# Designing a minibinder against a phage head-tail joining protein

The binder covers a surface formed mainly by the N-terminal helix of its target, a bacterial protein containing a phage head-tail joining domain. Hydrophobic side chains run along this helix, basic residues lie toward its far end, and neighboring strands and loops border the site. The binder is a helical minibinder of 90 residues that faces this surface chiefly with its first and fourth helices.

Target sequence: MANILKTGAQWLSDMRIKHISETVTYSRGVITVQVLGTRGVTKFEVADESGMSVYGQIADWIILTADLVLGGILIEPKKGDRIIAQDKTFEVVFLSGDGCWRYSDPHQITMRIHTKEISA

Starting binder sequence: SLTKKNVEILKEFIDLLEKLIKDAENDKDKDIQMIKDVKKVRKQTKEILKEGDMSTKELIKKLRKMSNGLINDDVKQLLDQFIELVIEAN

The two are predicted to dock like this:
Amino acid sequence: MANILKTGAQWLSDMRIKHISETVTYSRGVITVQVLGTRGVTKFEVADESGMSVYGQIADWIILTADLVLGGILIEPKKGDRIIAQDKTFEVVFLSGDGCWRYSDPHQITMRIHTKEISA
Amino acid sequence: SLTKKNVEILKEFIDLLEKLIKDAENDKDKDIQMIKDVKKVRKQTKEILKEGDMSTKELIKKLRKMSNGLINDDVKQLLDQFIELVIEAN
């Protein structure tokens, strides 16, 4: 039986690259790599100090798993890593309940990385 | 009206669906419900292209309604991932 989820995830990665990706710089300290990334959004809800719900959204960066190679080593995103795109800087953050990132598909072809834009 | 990018993406999605149908129908261990659901998605996506007169918000709503009407979990998950791509593109 053809695995439609694997075929589909590969197709989706190709479509992102073809239509909606841009070159970004991923960095951890002084080590960097240029990769193609697609901008996404994750919406979230948290309680403030008074217990009231506060709604927000976080910038996601969608990157091919195999491309995230720093210093010759395939890495997983971690808090404090940075993505530079369009003269803006984004910092990888921990999102409660989802960590700093997740795979977008069960075949681990694509990663969705949670970030926030930081002031220059 | 559908954007030029959305039309292109929808046409390419139909090409994927046609490939999936062909491969699944040539498999001796056919999953009949999966094939039925992929054919349903292909049909409804072609109808969206033929209509052509809708906003991106209306497109996403139609695609979500389509996903909610599917039985096969893999086809449903594929369509949901495609919807995410459409959102990212707009």

All structures and effects described here are predictions from a structural model, plausible but not verified by experiment. Each variant is made from the working design, meaning the best design so far, and is compared with it. Mutations are always in the binder.

1. E8S + D31A has a predicted effect that is strongly unfavorable for binding. In the starting design, E8 on binder helix 1 rests against target H19, while D31 in a binder loop touches target M1. The variant cannot be placed on the target with confidence, so its new contacts are unknown. Shortening both side chains may remove support at opposite ends of the target helix, but the two effects cannot be separated. The starting sequence remains the working design.

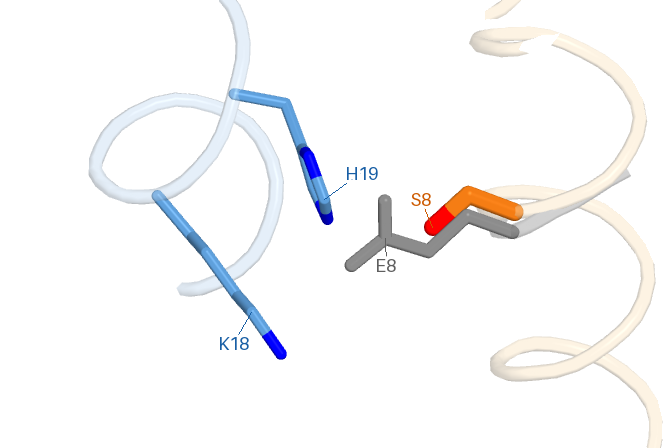
E8S beside target K18 and H19, with the old side chain in gray, the new one in orange and target residues in blue. Throughout, dashed lines are the polar contacts of just the one model drawn; the text follows the consensus of the predictions, so the two can differ.

2. A24L appears to have little effect on predicted binding. The alanine, on binder helix 1, makes no consistent contact with the target. Leucine reaches target I4, and elsewhere binder L85 comes against target R16. Pairing two aliphatic side chains is chemically reasonable, yet an added contact need not make a better design. The mutation is not kept.

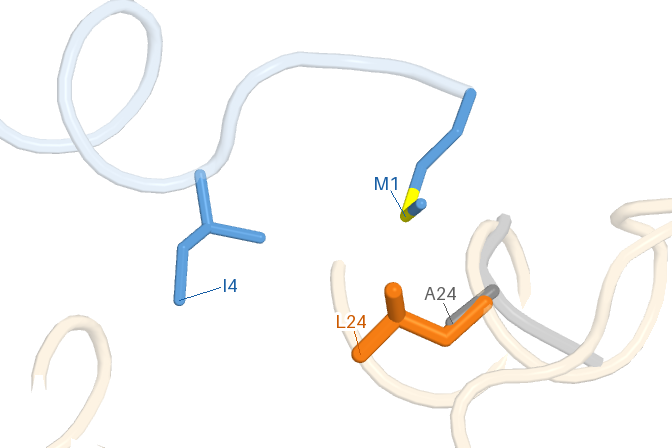
A24L with target M1 and I4.

3. For the Q81L variant, binding to the target is predicted to improve. Position 81, on binder helix 4, lies against target L12 both before and after the change. Replacing a polar amide with a hydrocarbon probably gives that leucine a better-matched neighbor. One turn along the binder helix, L85 also gains contact with target R16 and I20. Q81L enters the working design.

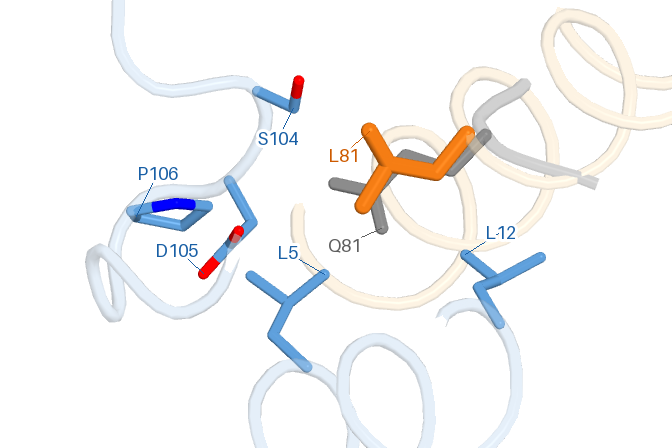
Q81L with target L5, L12, S104, D105 and P106.

4. The modelled effect of F13L + L16T is highly unfavorable for binding. Both original residues project from binder helix 1 onto target W11, and without them no reliable arrangement of the complex emerges. A smaller residue at 13 and a small, polar one at 16 plausibly leave the broad indole ring poorly covered, and threonine is also a weaker helix former than leucine. Either mutation or both could be responsible, and neither is retained.

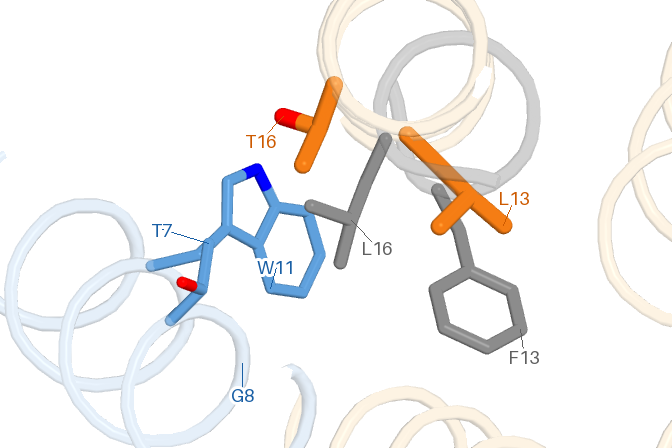
F13L + L16T with target T7, G8 and W11.

5. D74M seems to leave computed binding much as it was. The aspartate on binder helix 4 touches target I4 and L5, whereas methionine touches target N3 and I4. The longer, nonpolar side chain thus trades one neighbor for another, which may be why it brings no clear benefit. The working design keeps D74.

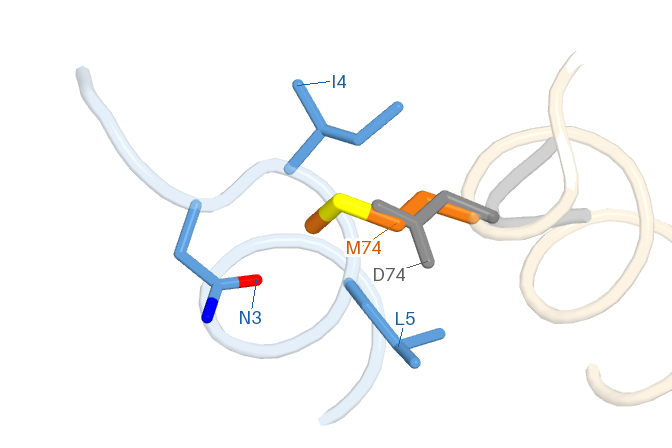
D74M with target N3, I4 and L5.

6. With Q77L, binding is expected to improve. The glutamine on binder helix 4 already meets target L5. Leucine preserves that contact and also reaches P106 in a target loop, so the gain may come from seating a nonpolar side chain between two nonpolar neighbors. A hydrogen bond from binder D27 to the backbone of target M1, seen in the starting design, also returns. Q77L is carried forward alongside Q81L.

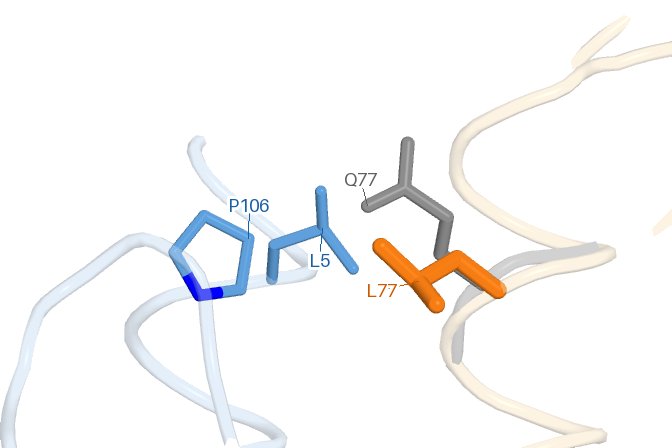
Q77L with target L5 and P106.

7. D27F + E88R has a strongly unfavorable effect on predicted binding. In the binder loop, phenylalanine still touches target M1 but cannot make the aspartate's hydrogen bonds to the backbone of target M1 and A2. On binder helix 4, E88 forms salt bridges with target R16 and R112. Arginine loses these and brings a positive charge near R112, although it lies against target I20, T38, G40 and I62. Binder E12 also loses its hydrogen bond to target H19, and binder A89 its contact with target I20. Charge reversal is a likely cause, though this pair does not isolate it. Both mutations are discarded.

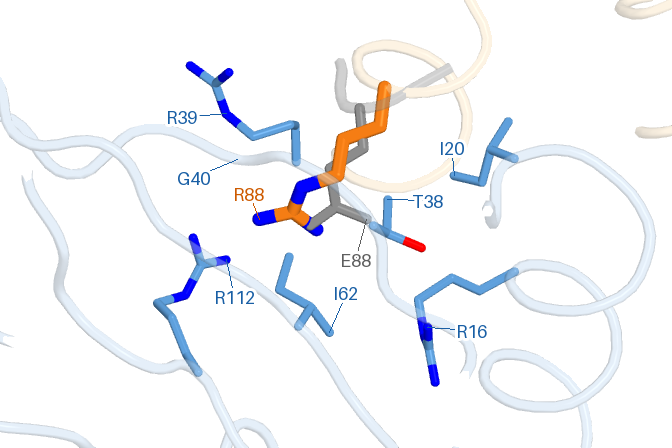
E88R with target R16, I20, T38, R39, G40, I62 and R112.

8. F13Y + L16Y appears to make little difference to modelled binding. Both tyrosines on binder helix 1 stay against target W11. Y16 also touches target G8 and forms hydrogen bonds to its backbone and to target T7. Elsewhere, binder E12 settles against target K18, while binder L20 and V75 lose contact with target T7 and I4, respectively. Compared with variant 4, this suggests that the surface around W11 accepts large aromatic replacements more readily than smaller ones. The working design is unchanged.

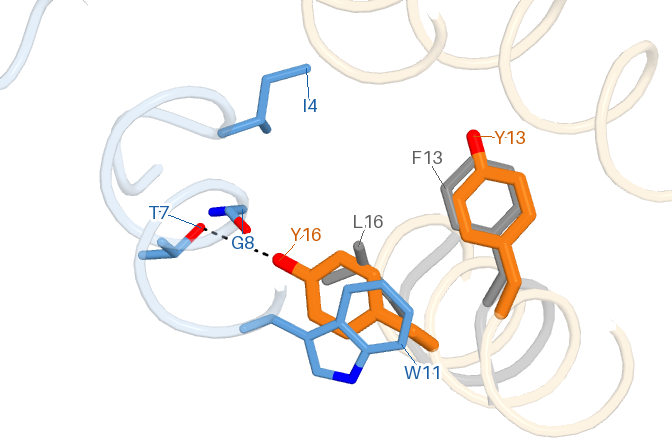
F13Y + L16Y with target I4, T7, G8 and W11.

9. For the E88N variant, predicted binding deteriorates sharply. The glutamate pairs with target R16 and R112 and rests on target T38 and I62. Asparagine, shorter and neutral, forms no salt bridges and only grazes target I20, T38, R39, G40 and I62. Binder A89 loses target I20, and binder D27 its hydrogen bond to target M1. This single mutation shows that losing the glutamate is costly even when no repelling charge is introduced, probably because its charge and reach suit the site. E88 stays.

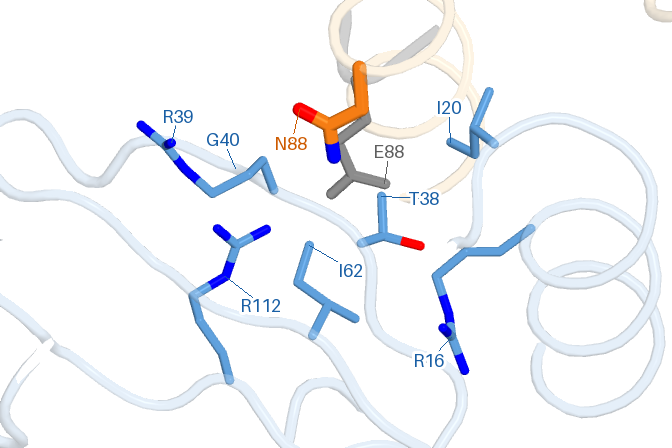
E88N with target R16, I20, T38, R39, G40, I62 and R112.

10. The computed effect of F13Y + E88K is very unfavorable for binding. Y13 maintains contact with target W11. K88 touches target I20 but replaces the salt bridges with a positive charge close to target R112. Binder L77, L85 and A89 lose contact with target P106, R16 and I20, respectively. A new salt bridge from binder E8 to target K18 and a contact between binder D31 and target M1 do not compensate. Since F13Y is tolerated in variant 8, albeit with a different partner, E88K is the likelier cause. Neither is adopted.

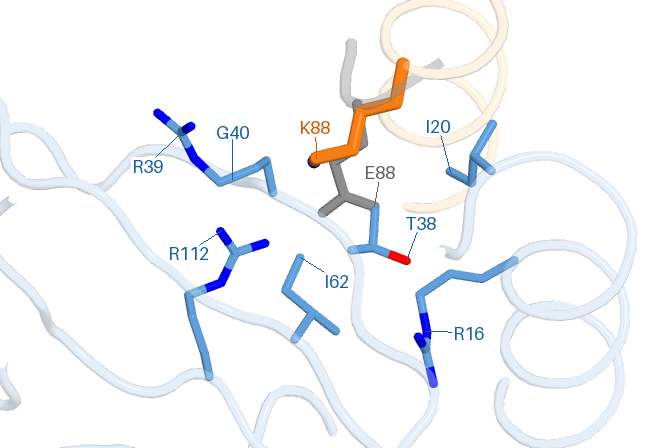
E88K with target R16, I20, T38, R39, G40, I62 and R112.

11. E12Y + L81A appears to impair predicted binding. On binder helix 1, E12 touches target M15, forms a salt bridge with target K18 and hydrogen-bonds to target H19. Tyrosine lies against M15 and H19 but makes neither polar interaction. On helix 4, alanine at 81 scarcely reaches target L12. Binder E8, I9 and L77 also lose their contacts with target H19, M15 and P106, respectively. Both mutations remove plausible sources of stability, so their shares are uncertain, and the pair is set aside.

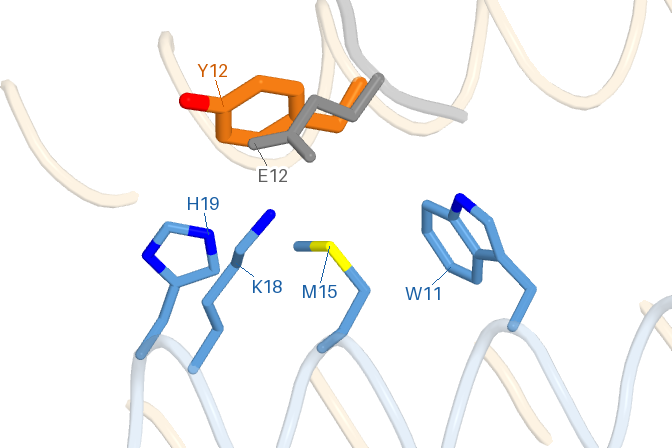
E12Y with target W11, M15, K18 and H19.

12. For the L78F variant, binding is expected to remain about the same. The leucine on binder helix 4 sits over target G8, where the absence of a side chain leaves room. Phenylalanine keeps that contact and extends to target I4 and L12. However, binder V75 and L85 lose contact with target I4 and I20, respectively, and binder D27 loses its hydrogen bond to target A2. The gains and losses may cancel, and L78 is retained.

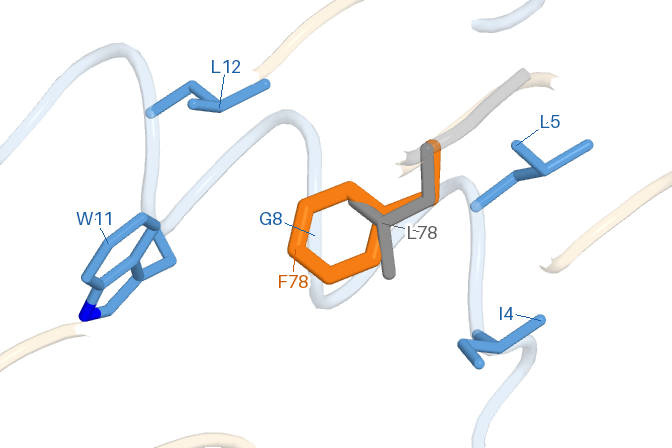
L78F with target I4, L5, G8, W11 and L12.

13. E12V has a predicted effect that is severely unfavorable for binding. Valine touches target W11 and M15 but cannot reproduce the glutamate's polar interactions with target K18 and H19. Binder F13 and F82 both lose target W11, and binder L81 loses target L12, although binder L16 gains target G8. The larger tyrosine in variant 11 also lacks the polar interactions and accompanies a milder decline, so valine's short, branched shape and the disturbed packing may matter as well as the lost charge. The working design keeps E12.

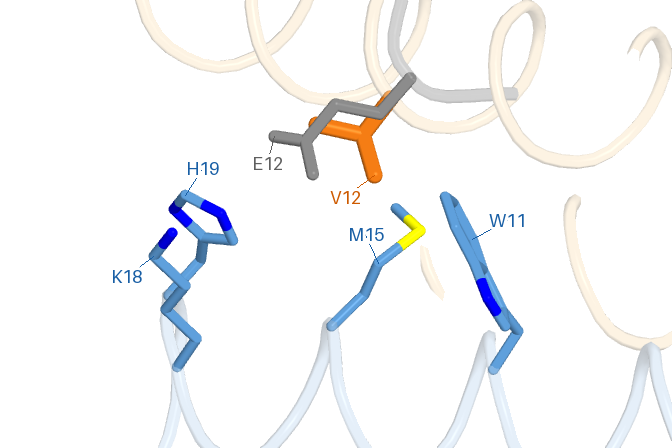
E12V with target W11, M15, K18 and H19.

14. A24W seems to have no appreciable effect on modelled binding. Alanine only brushes target A2, whereas tryptophan reaches target I4. Binder L78 also gains contact with I4, but binder V75 loses it, and binder D27 gives up both its packing and its hydrogen bond with target M1. Together with A24L, this suggests that hydrophobic bulk at this end of binder helix 1 offers little net advantage. The alanine stays.

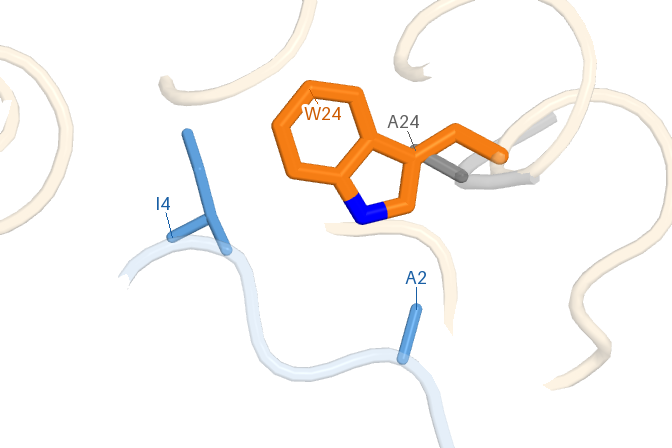
A24W with target A2 and I4.

15. With K5L + L81M, computed binding improves. On binder helix 1, K5 makes only glancing contact with target H19 and I20, while leucine settles against H19. The change also removes a positive charge near a basic part of the target. On helix 4, the flexible methionine keeps target L12 and reaches target D105. Binder E84 gains a salt bridge to target R102, although binder D27 loses its hydrogen bonds to the target backbone and binder V75 loses target I4. Neither mutation is tested alone, so the benefit belongs to the pair, and both enter the working design.

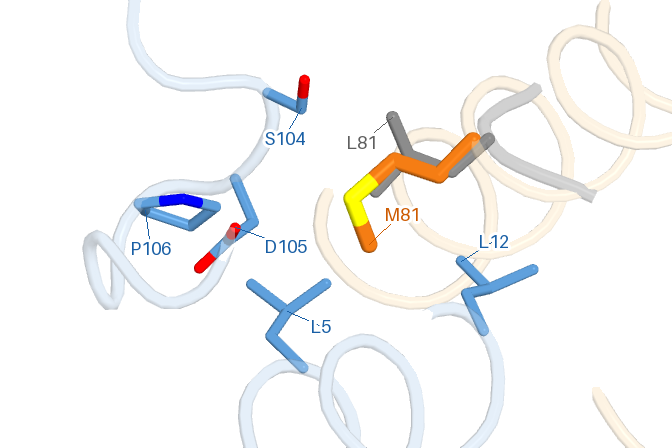
L81M with target L5, L12, S104, D105 and P106.

16. The expected effect of A89K is strongly unfavorable for binding. At the end of binder helix 4, alanine and lysine both touch target I20, so the contacts do not explain the result. One possibility is that a long, positive side chain is poorly suited to a hydrophobic spot near the target's arginines. The mutation is not kept.

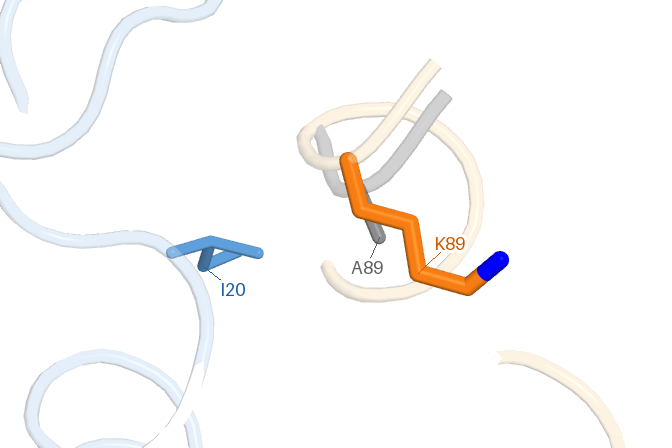
A89K with target I20.

The best design overall is variant 15, which differs from the start by K5L + Q77L + Q81M. Its predicted binding is far better than that of the starting design, and its interface is modelled with confidence.

Final binder sequence: SLTKLNVEILKEFIDLLEKLIKDAENDKDKDIQMIKDVKKVRKQTKEILKEGDMSTKELIKKLRKMSNGLINDDVKLLLDMFIELVIEAN

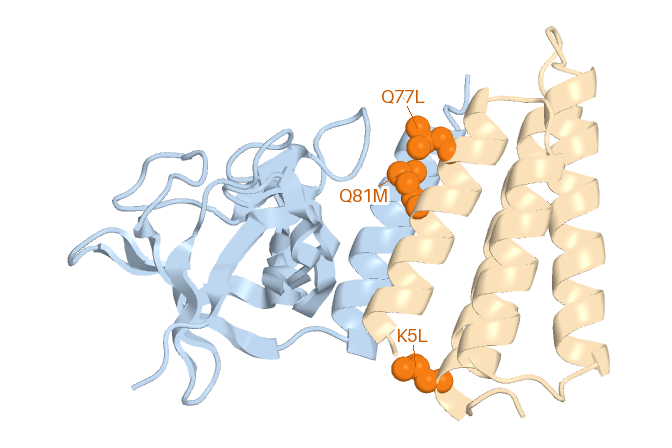
The final complex, with the target in pale blue, the binder in pale orange and the side chains that differ from the start as orange spheres.

The predictions favor a binder that covers the hydrophobic face of the target helix with substantial nonpolar side chains. Binder F13, L16 and F82 surround target W11, while binder M81, F82 and L85 cover target L12. Tyrosines at 13 and 16 are tolerated together, but shrinking both residues is disfavored. The gains come from replacing polar residues already at or near the interface: leucine at 77, leucine at 81, and then methionine at 81 together with leucine at 5. Larger hydrophobic residues at 24, 74 or 78 bring no clear benefit.

The predictions also favor glutamates facing the target's basic residues, with binder E12 beside target K18 and H19, and binder E88 paired with target R16 and R112. Binder E84 adds salt bridges to target R102 and R112, although it is never varied. The changes to avoid are replacing either E12 or E88, and introducing a positive side chain at 88 or 89, where glutamate followed by alanine is the favored combination.